Client: What is the starting design, and how does it sit?

Consultant: It is a nanobody against an MFS transporter from unclassified Blastocatellia, possibly just one domain of it. Every structure and effect here is computed by prediction rather than measured.

Target: MKSEFKFHDVLRVRFADTDLQGIVFNGNYLTYYDNAWTEYFRAMGLTYGFLLESGVDTVLARTSIEFKSVARFDDLLEVYARISSMGRTSLIFDFEIYPKDEDRLISKAISVYVCVDPKTLGKIEVPEWLRGQISEFEEREFRN

Starting nanobody: EVQLVESGGGLVQAGGSLRLSCVASGIELGNNIVAWYRQPPGNERDWVATITKRATGYADSVKGRFTVSRDNAKNTLYLQMNSLEPEDTATYYCWDNKQKIWGQGTLVTVSS

Backbone model:
Amino acid sequence: MKSEFKFHDVLRVRFADTDLQGIVFNGNYLTYYDNAWTEYFRAMGLTYGFLLESGVDTVLARTSIEFKSVARFDDLLEVYARISSMGRTSLIFDFEIYPKDEDRLISKAISVYVCVDPKTLGKIEVPEWLRGQISEFEEREFRN
Amino acid sequence: EVQLVESGGGLVQAGGSLRLSCVASGIELGNNIVAWYRQPPGNERDWVATITKRATGYADSVKGRFTVSRDNAKNTLYLQMNSLEPEDTATYYCWDNKQKIWGQGTLVTVSS
Repeated sequence: MKSEFKFHDVLRVRFADTDLQGIVFNGNYLTYYDNAWTEYFRAMGLTYGFLLESGVDTVLARTSIEFKSVARFDDLLEVYARISSMGRTSLIFDFEIYPKDEDRLISKAISVYVCVDPKTLGKIEVPEWLRGQISEFEEREFRN
Repeated sequence: EVQLVESGGGLVQAGGSLRLSCVASGIELGNNIVAWYRQPPGNERDWVATITKRATGYADSVKGRFTVSRDNAKNTLYLQMNSLEPEDTATYYCWDNKQKIWGQGTLVTVSS
């Protein structure tokens, strides 16, 4: 599964991320995935600011998260991210989290982001230039 | 020093055409993500078109009328603007995403 990803982010679990048992609070996984979204685009040369200035933003429309094992305070995590498909207006992200240097799956998610106009939040098509940049980064062609 | 210089702006009647150029110096545009933006009088800067290694993209308001292209031998980005409308009146800027730099702009005025 890791071999299917071109990109991962690295983060350390902070005390504030954990519950009373010292385990990452389930809701905080959304924060890890959101940060990975940001860093994913940055790795292909696209800052969030550039996306906004280019007339495209996204909103999270749906996410499905599976919790397979725990992460604890001070763990170093690798958050893998990729776009697995693109619709007319949507980007489907796959995420997987592992401890650094281990193959133990901590969590995985599938998230649907919808492209929107940054000023109106009205739904827009995924821009053709963005499709091209994603295809270049993922080294694959996507069916619409 | 690194700079982008736009040219080709001017006064044109509605329905007319212009071709803008953006010449880069001190950098190679190559396969960089480069883009055209415009700032209408009294308004914010709006995205117009982007060219990447594999694809181009256009704002809905200019699709079918504007074409972005580049000539790497001349280190130049182009914007061909056809069927111009008064609403296209703006200062047009080019942007190189790798270097995070703007040109100084070229004014396009479309009269009725």

Numbering runs sequentially along each chain. The binder's I33 in CDR1 rests on target L46, F50 and Q133. In CDR2, T50 and T52 meet target W129, while K53 and R54 form salt bridges with target E136, and R54 also with E141. Framework Y37 and W47 lie against target E53, and CDR3's W95 and N97 against target F50.

Client: Quick sanity check on T50V: gain, loss, or wash?

Consultant: A large predicted gain. Threonine contacts target W129, whereas valine reaches both W129 and F50. Replacing a hydroxyl with a methyl probably suits these aromatic rings. The binder's A35 also picks up target F50, and Y37 hydrogen-bonds to target E53, though R54 loses its bridge to E136 and T52 loosens from W129. This becomes the best design so far, the base for further mutations.

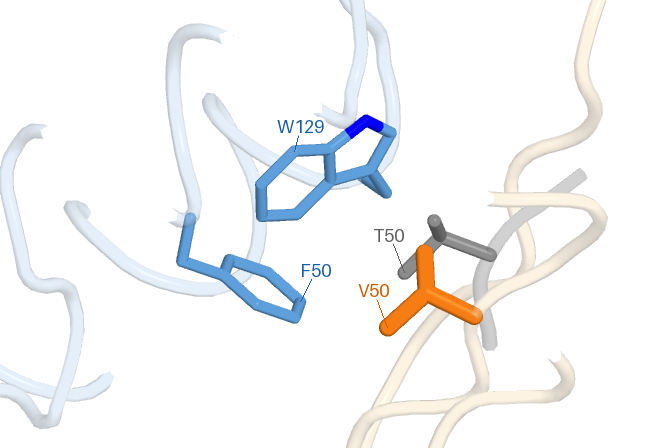
T50V beside target F50 and W129, with the old side chain gray, the new one orange and target residues blue. In every panel, a dashed line is a polar contact in that particular model; the description keeps to bonds found in a majority of the models.

Client: What happens to binding when the binder carries I33L?

Consultant: It is predicted to deteriorate sharply. Isoleucine now nestles against target G45, L46, F50 and Q133. Leucine keeps only L46 and F50, and the binder's A35 slips off F50. The two are equally large and similarly greasy, so branching shape likely matters. I33 stays.

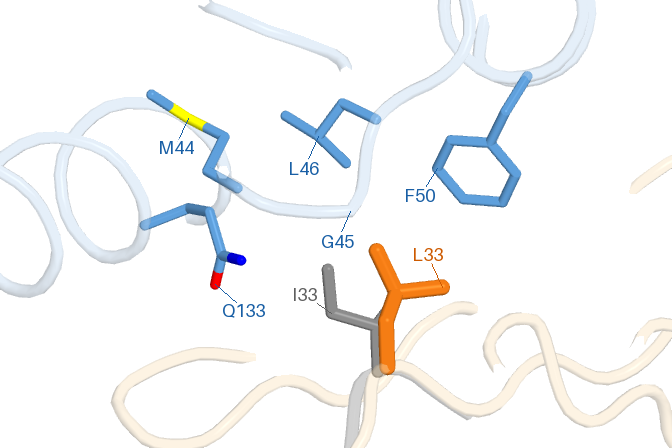
I33L with target G45, L46, F50 and Q133.

Client: Does the K53T variant enhance binding?

Consultant: No, predicted binding falls steeply. Lysine lies along target E136 and pairs with its negative charge. Threonine is short and neutral, so losing that salt bridge is a plausible cause, though this variant has no reliable pose to inspect.

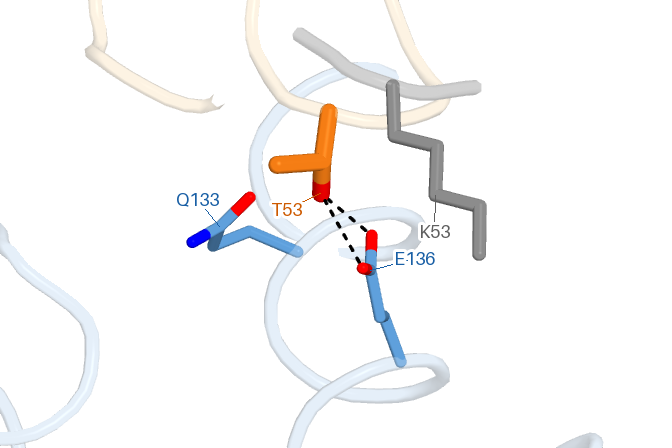
K53T with target Q133 and E136.

Client: If I drop N97W from the panel, am I missing a better binder?

Consultant: No, expected binding declines heavily. Asparagine in CDR3 hydrogen-bonds to the backbone of target G45. Tryptophan's bulky ring probably cannot reproduce that close polar fit, and the variant's placement is uncertain.

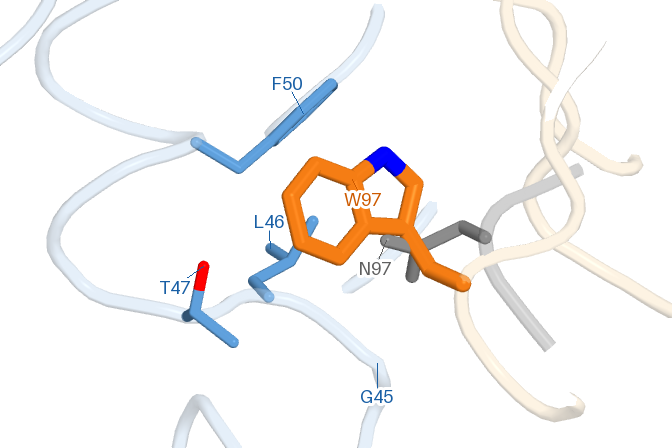
N97W with target G45, L46, T47 and F50.

Client: How does binding shift, if at all, with I33R and T56I together?

Consultant: Far downward in the prediction, with no dependable pose. Arginine brings a long, charged side chain to isoleucine's largely nonpolar site, while T56 in CDR2 only grazes target W129. I suspect the arginine, but the pair doesn't separate the effects.

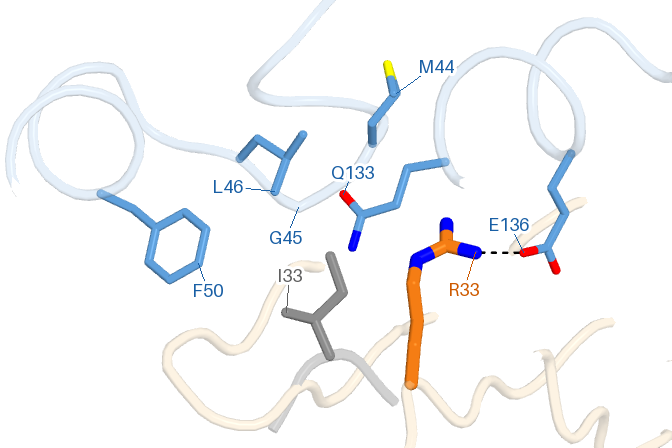
I33R with target L46, F50, Q133 and E136.

Client: Does combining R54Y with T56E hurt binding?

Consultant: Yes, the predicted loss is large. Tyrosine gives up arginine's salt bridge to target E141, instead lying against G132, Q133 and E136 and hydrogen-bonding to E136. The glutamate at binder position 56 finds no lasting partner, and K53 packs less against target E136. Both mutations make the loop less positive near an acidic patch, which may outweigh the new contacts.

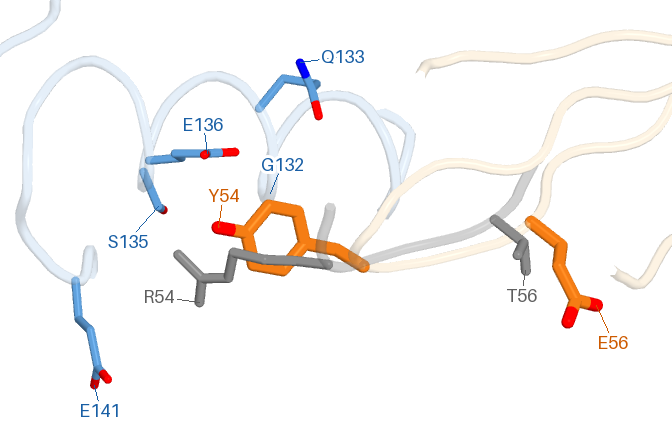
R54Y and T56E with target G132, Q133, E136 and E141.

Client: And T52S: gain, loss, or wash?

Consultant: A large predicted loss. Threonine only brushes target W129 and Q133, yet removing its methyl leaves the binding pose unresolved. Such light contacts don't explain the drop; perhaps the branched side chain helps shape CDR2.

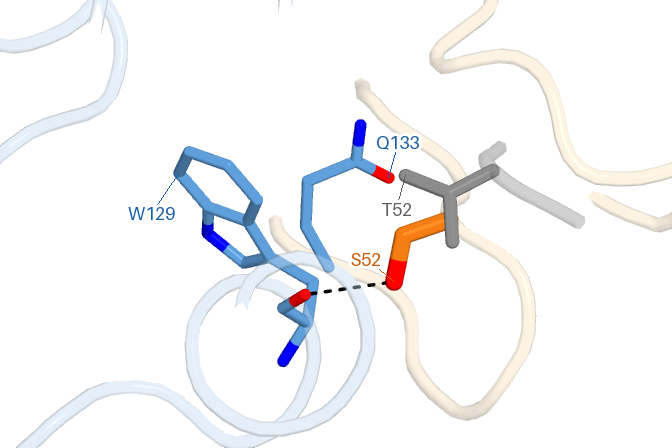
T52S with target W129 and Q133.

Client: What happens with I33W plus K53L?

Consultant: Binding probably deteriorates a great deal, and no convincing pose emerges. Tryptophan may crowd isoleucine's site beside target L46 and F50, and leucine cannot form lysine's salt bridge with target E136. Either could be responsible.

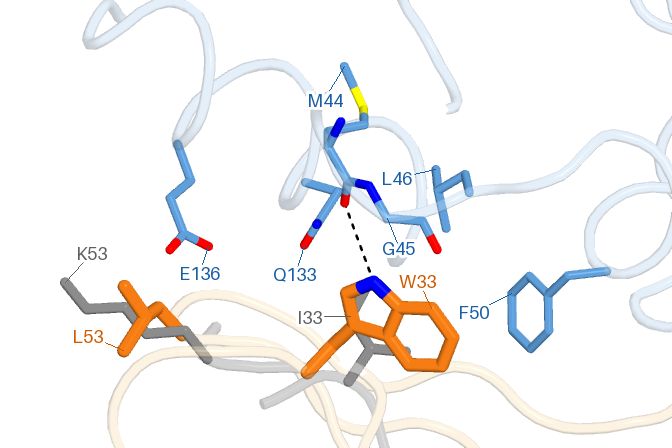
I33W and K53L with target L46, F50, Q133 and E136.

Client: Does R54Q enhance binding?

Consultant: No, it reduces predicted binding, though less drastically. Arginine's salt bridge to target E141 disappears, and glutamine merely skims G132 and E136. Polarity alone seems a poor substitute for a positive charge.

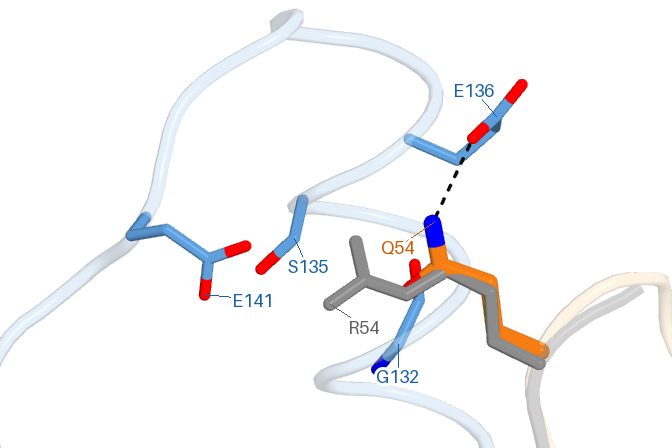
R54Q with target G132, E136 and E141.

Client: Would skipping R54Y on its own mean missing a better binder?

Consultant: No, it is expected to bind much more weakly, and its pose is unclear. So tyrosine is damaging even without T56E. Like glutamine, it cannot pair charges with target E141, which supports keeping R54.

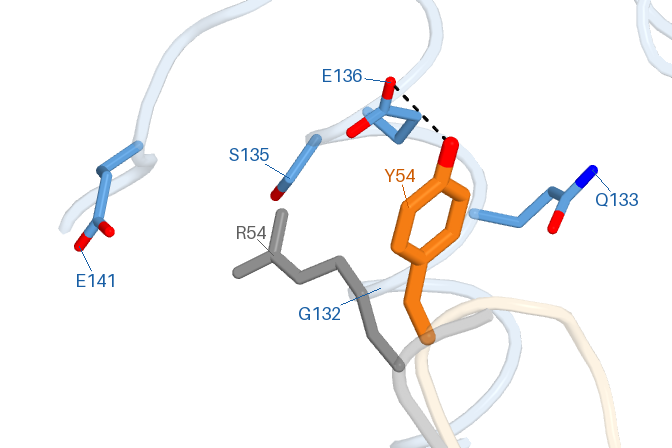
R54Y with target Q133, E136 and E141.

Client: Can you tell me how binding shifts with A55P?

Consultant: The prediction shifts steeply downward. Alanine in CDR2 sits against target W129, whereas the proline variant cannot be placed reliably. Proline restricts the backbone and removes an amide hydrogen, which may distort the loop carrying K53 and R54.

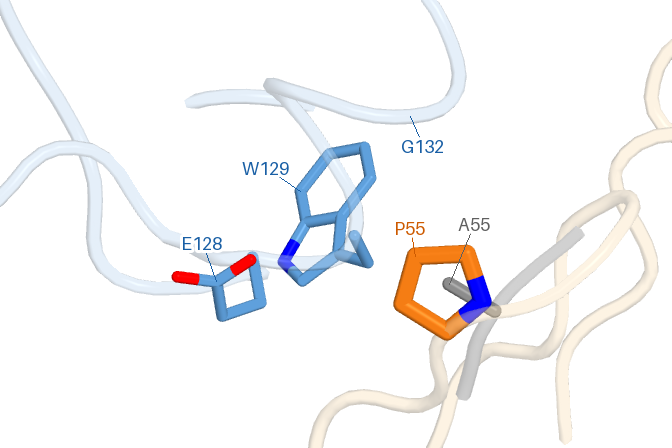
A55P with target E128, W129 and G132.

Client: Does V50M hurt binding?

Consultant: Yes, badly, according to the prediction. Valine fits against target F50 and W129, while methionine yields no trustworthy pose. It is also nonpolar but longer and more flexible, so this spot appears to need compactness too.

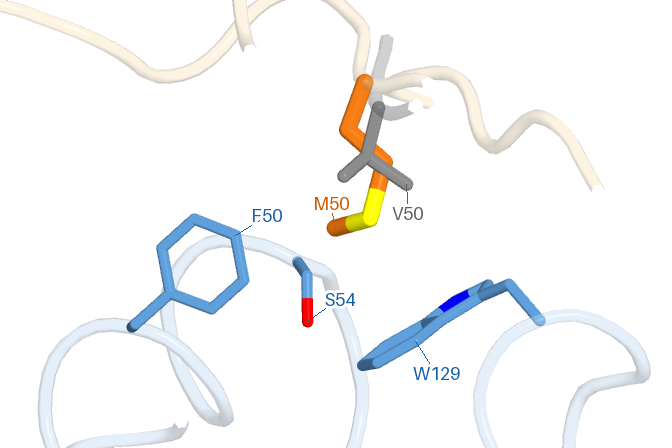
V50M with target F50, S54 and W129.

Client: Quick check on A55G with K98T: gain, loss, or wash?

Consultant: A predicted gain. Glycine has less contact with target W129 than alanine, and neither lysine nor threonine at position 98 in CDR3 holds on to the target. Elsewhere, the binder's R54 settles against target E136, and N97 against target F50. Glycine may let CDR2 relax, but neither mutation can be credited alone. Both join T50V in the best design so far.

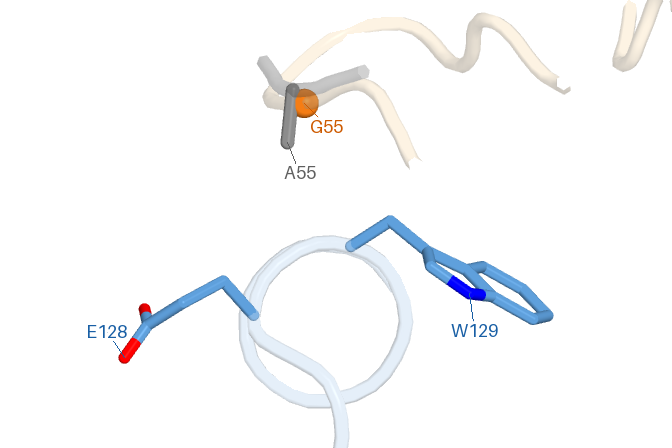
A55G with target E128 and W129.

Client: What happens to binding with I33Y?

Consultant: It probably deteriorates severely, and the variant has no credible pose of its own. Tyrosine's ring may be too large for isoleucine's niche among target G45, L46, F50 and Q133. Since leucine also fares poorly, the site seems selective for shape.

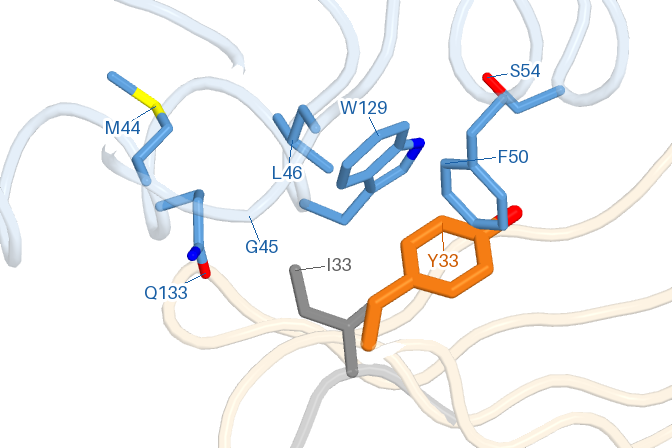
I33Y laid onto the earlier design's pose, with target G45, L46, F50 and Q133.

Client: Does V50P enhance binding?

Consultant: No, modelled binding goes down. Proline keeps target W129 but trades F50 for S54. The binder's D46 gains a salt bridge to target K119, and T52 a hydrogen bond to the W129 backbone. However, A35 leaves target F50, I33 leaves Q133, and Y37 loses its hydrogen bond to E53. The new polar contacts apparently don't compensate, so V50 remains.

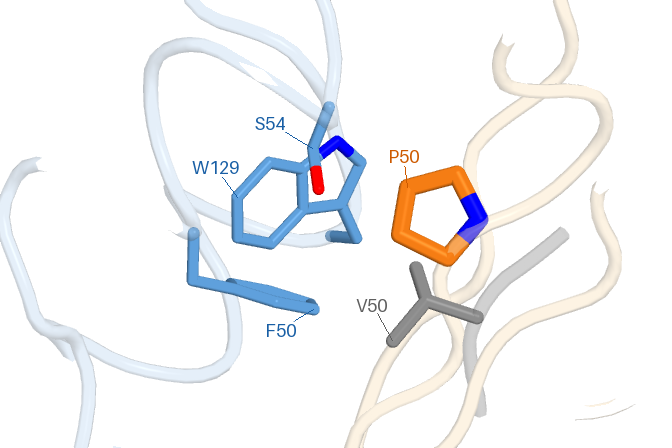
V50P with target F50, S54 and W129.

Client: If I leave out T52V, am I missing a better binder?

Consultant: Yes, keep it; it is predicted to bind better. Threonine makes glancing contact with target W129 and Q133, while valine packs properly against W129. It preserves the branching that serine lacks and offers the ring a methyl in place of a hydroxyl, which likely explains the gain. It is carried forward.

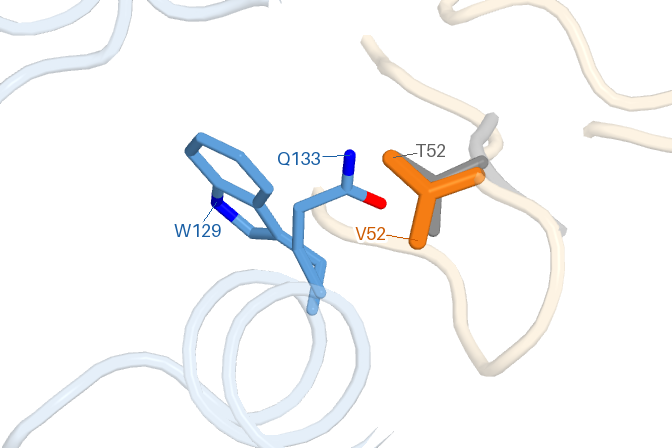
T52V with target W129 and Q133.

Client: Which design is best overall?

Consultant: The one combining T50V, T52V, A55G and K98T. It has a confidently modelled interface and far better predicted binding than the start.

Final nanobody: EVQLVESGGGLVQAGGSLRLSCVASGIELGNNIVAWYRQPPGNERDWVAVIVKRGTGYADSVKGRFTVSRDNAKNTLYLQMNSLEPEDTATYYCWDNTQKIWGQGTLVTVSS

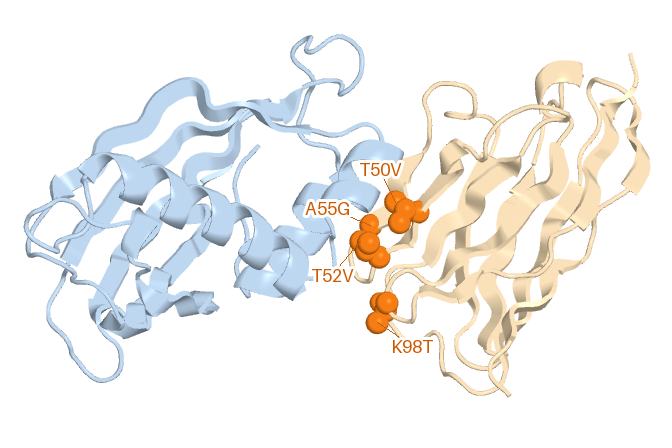
The final complex, with the target pale blue, the binder pale orange and side chains that differ from the start as orange spheres.

Client: So what does this target want from a binder?

Consultant: The predictions favor compact, branched, nonpolar side chains around target L46, F50 and W129: isoleucine at binder position 33 and valine at 50 and 52. Binder A35 and W47 also cover target F50.

Around that patch, they favor K53 and R54 facing target E136 and E141, N97 hydrogen-bonding to the target's G45 backbone, and Y37 to target E53. Glycine at binder position 55 and threonine at 98 are supported only as a pair.

They argue against added bulk at binder positions 33, 50 and 97, leucine at 33, serine at 52, proline at 50 or 55, and removing the positive charge at 53 or 54.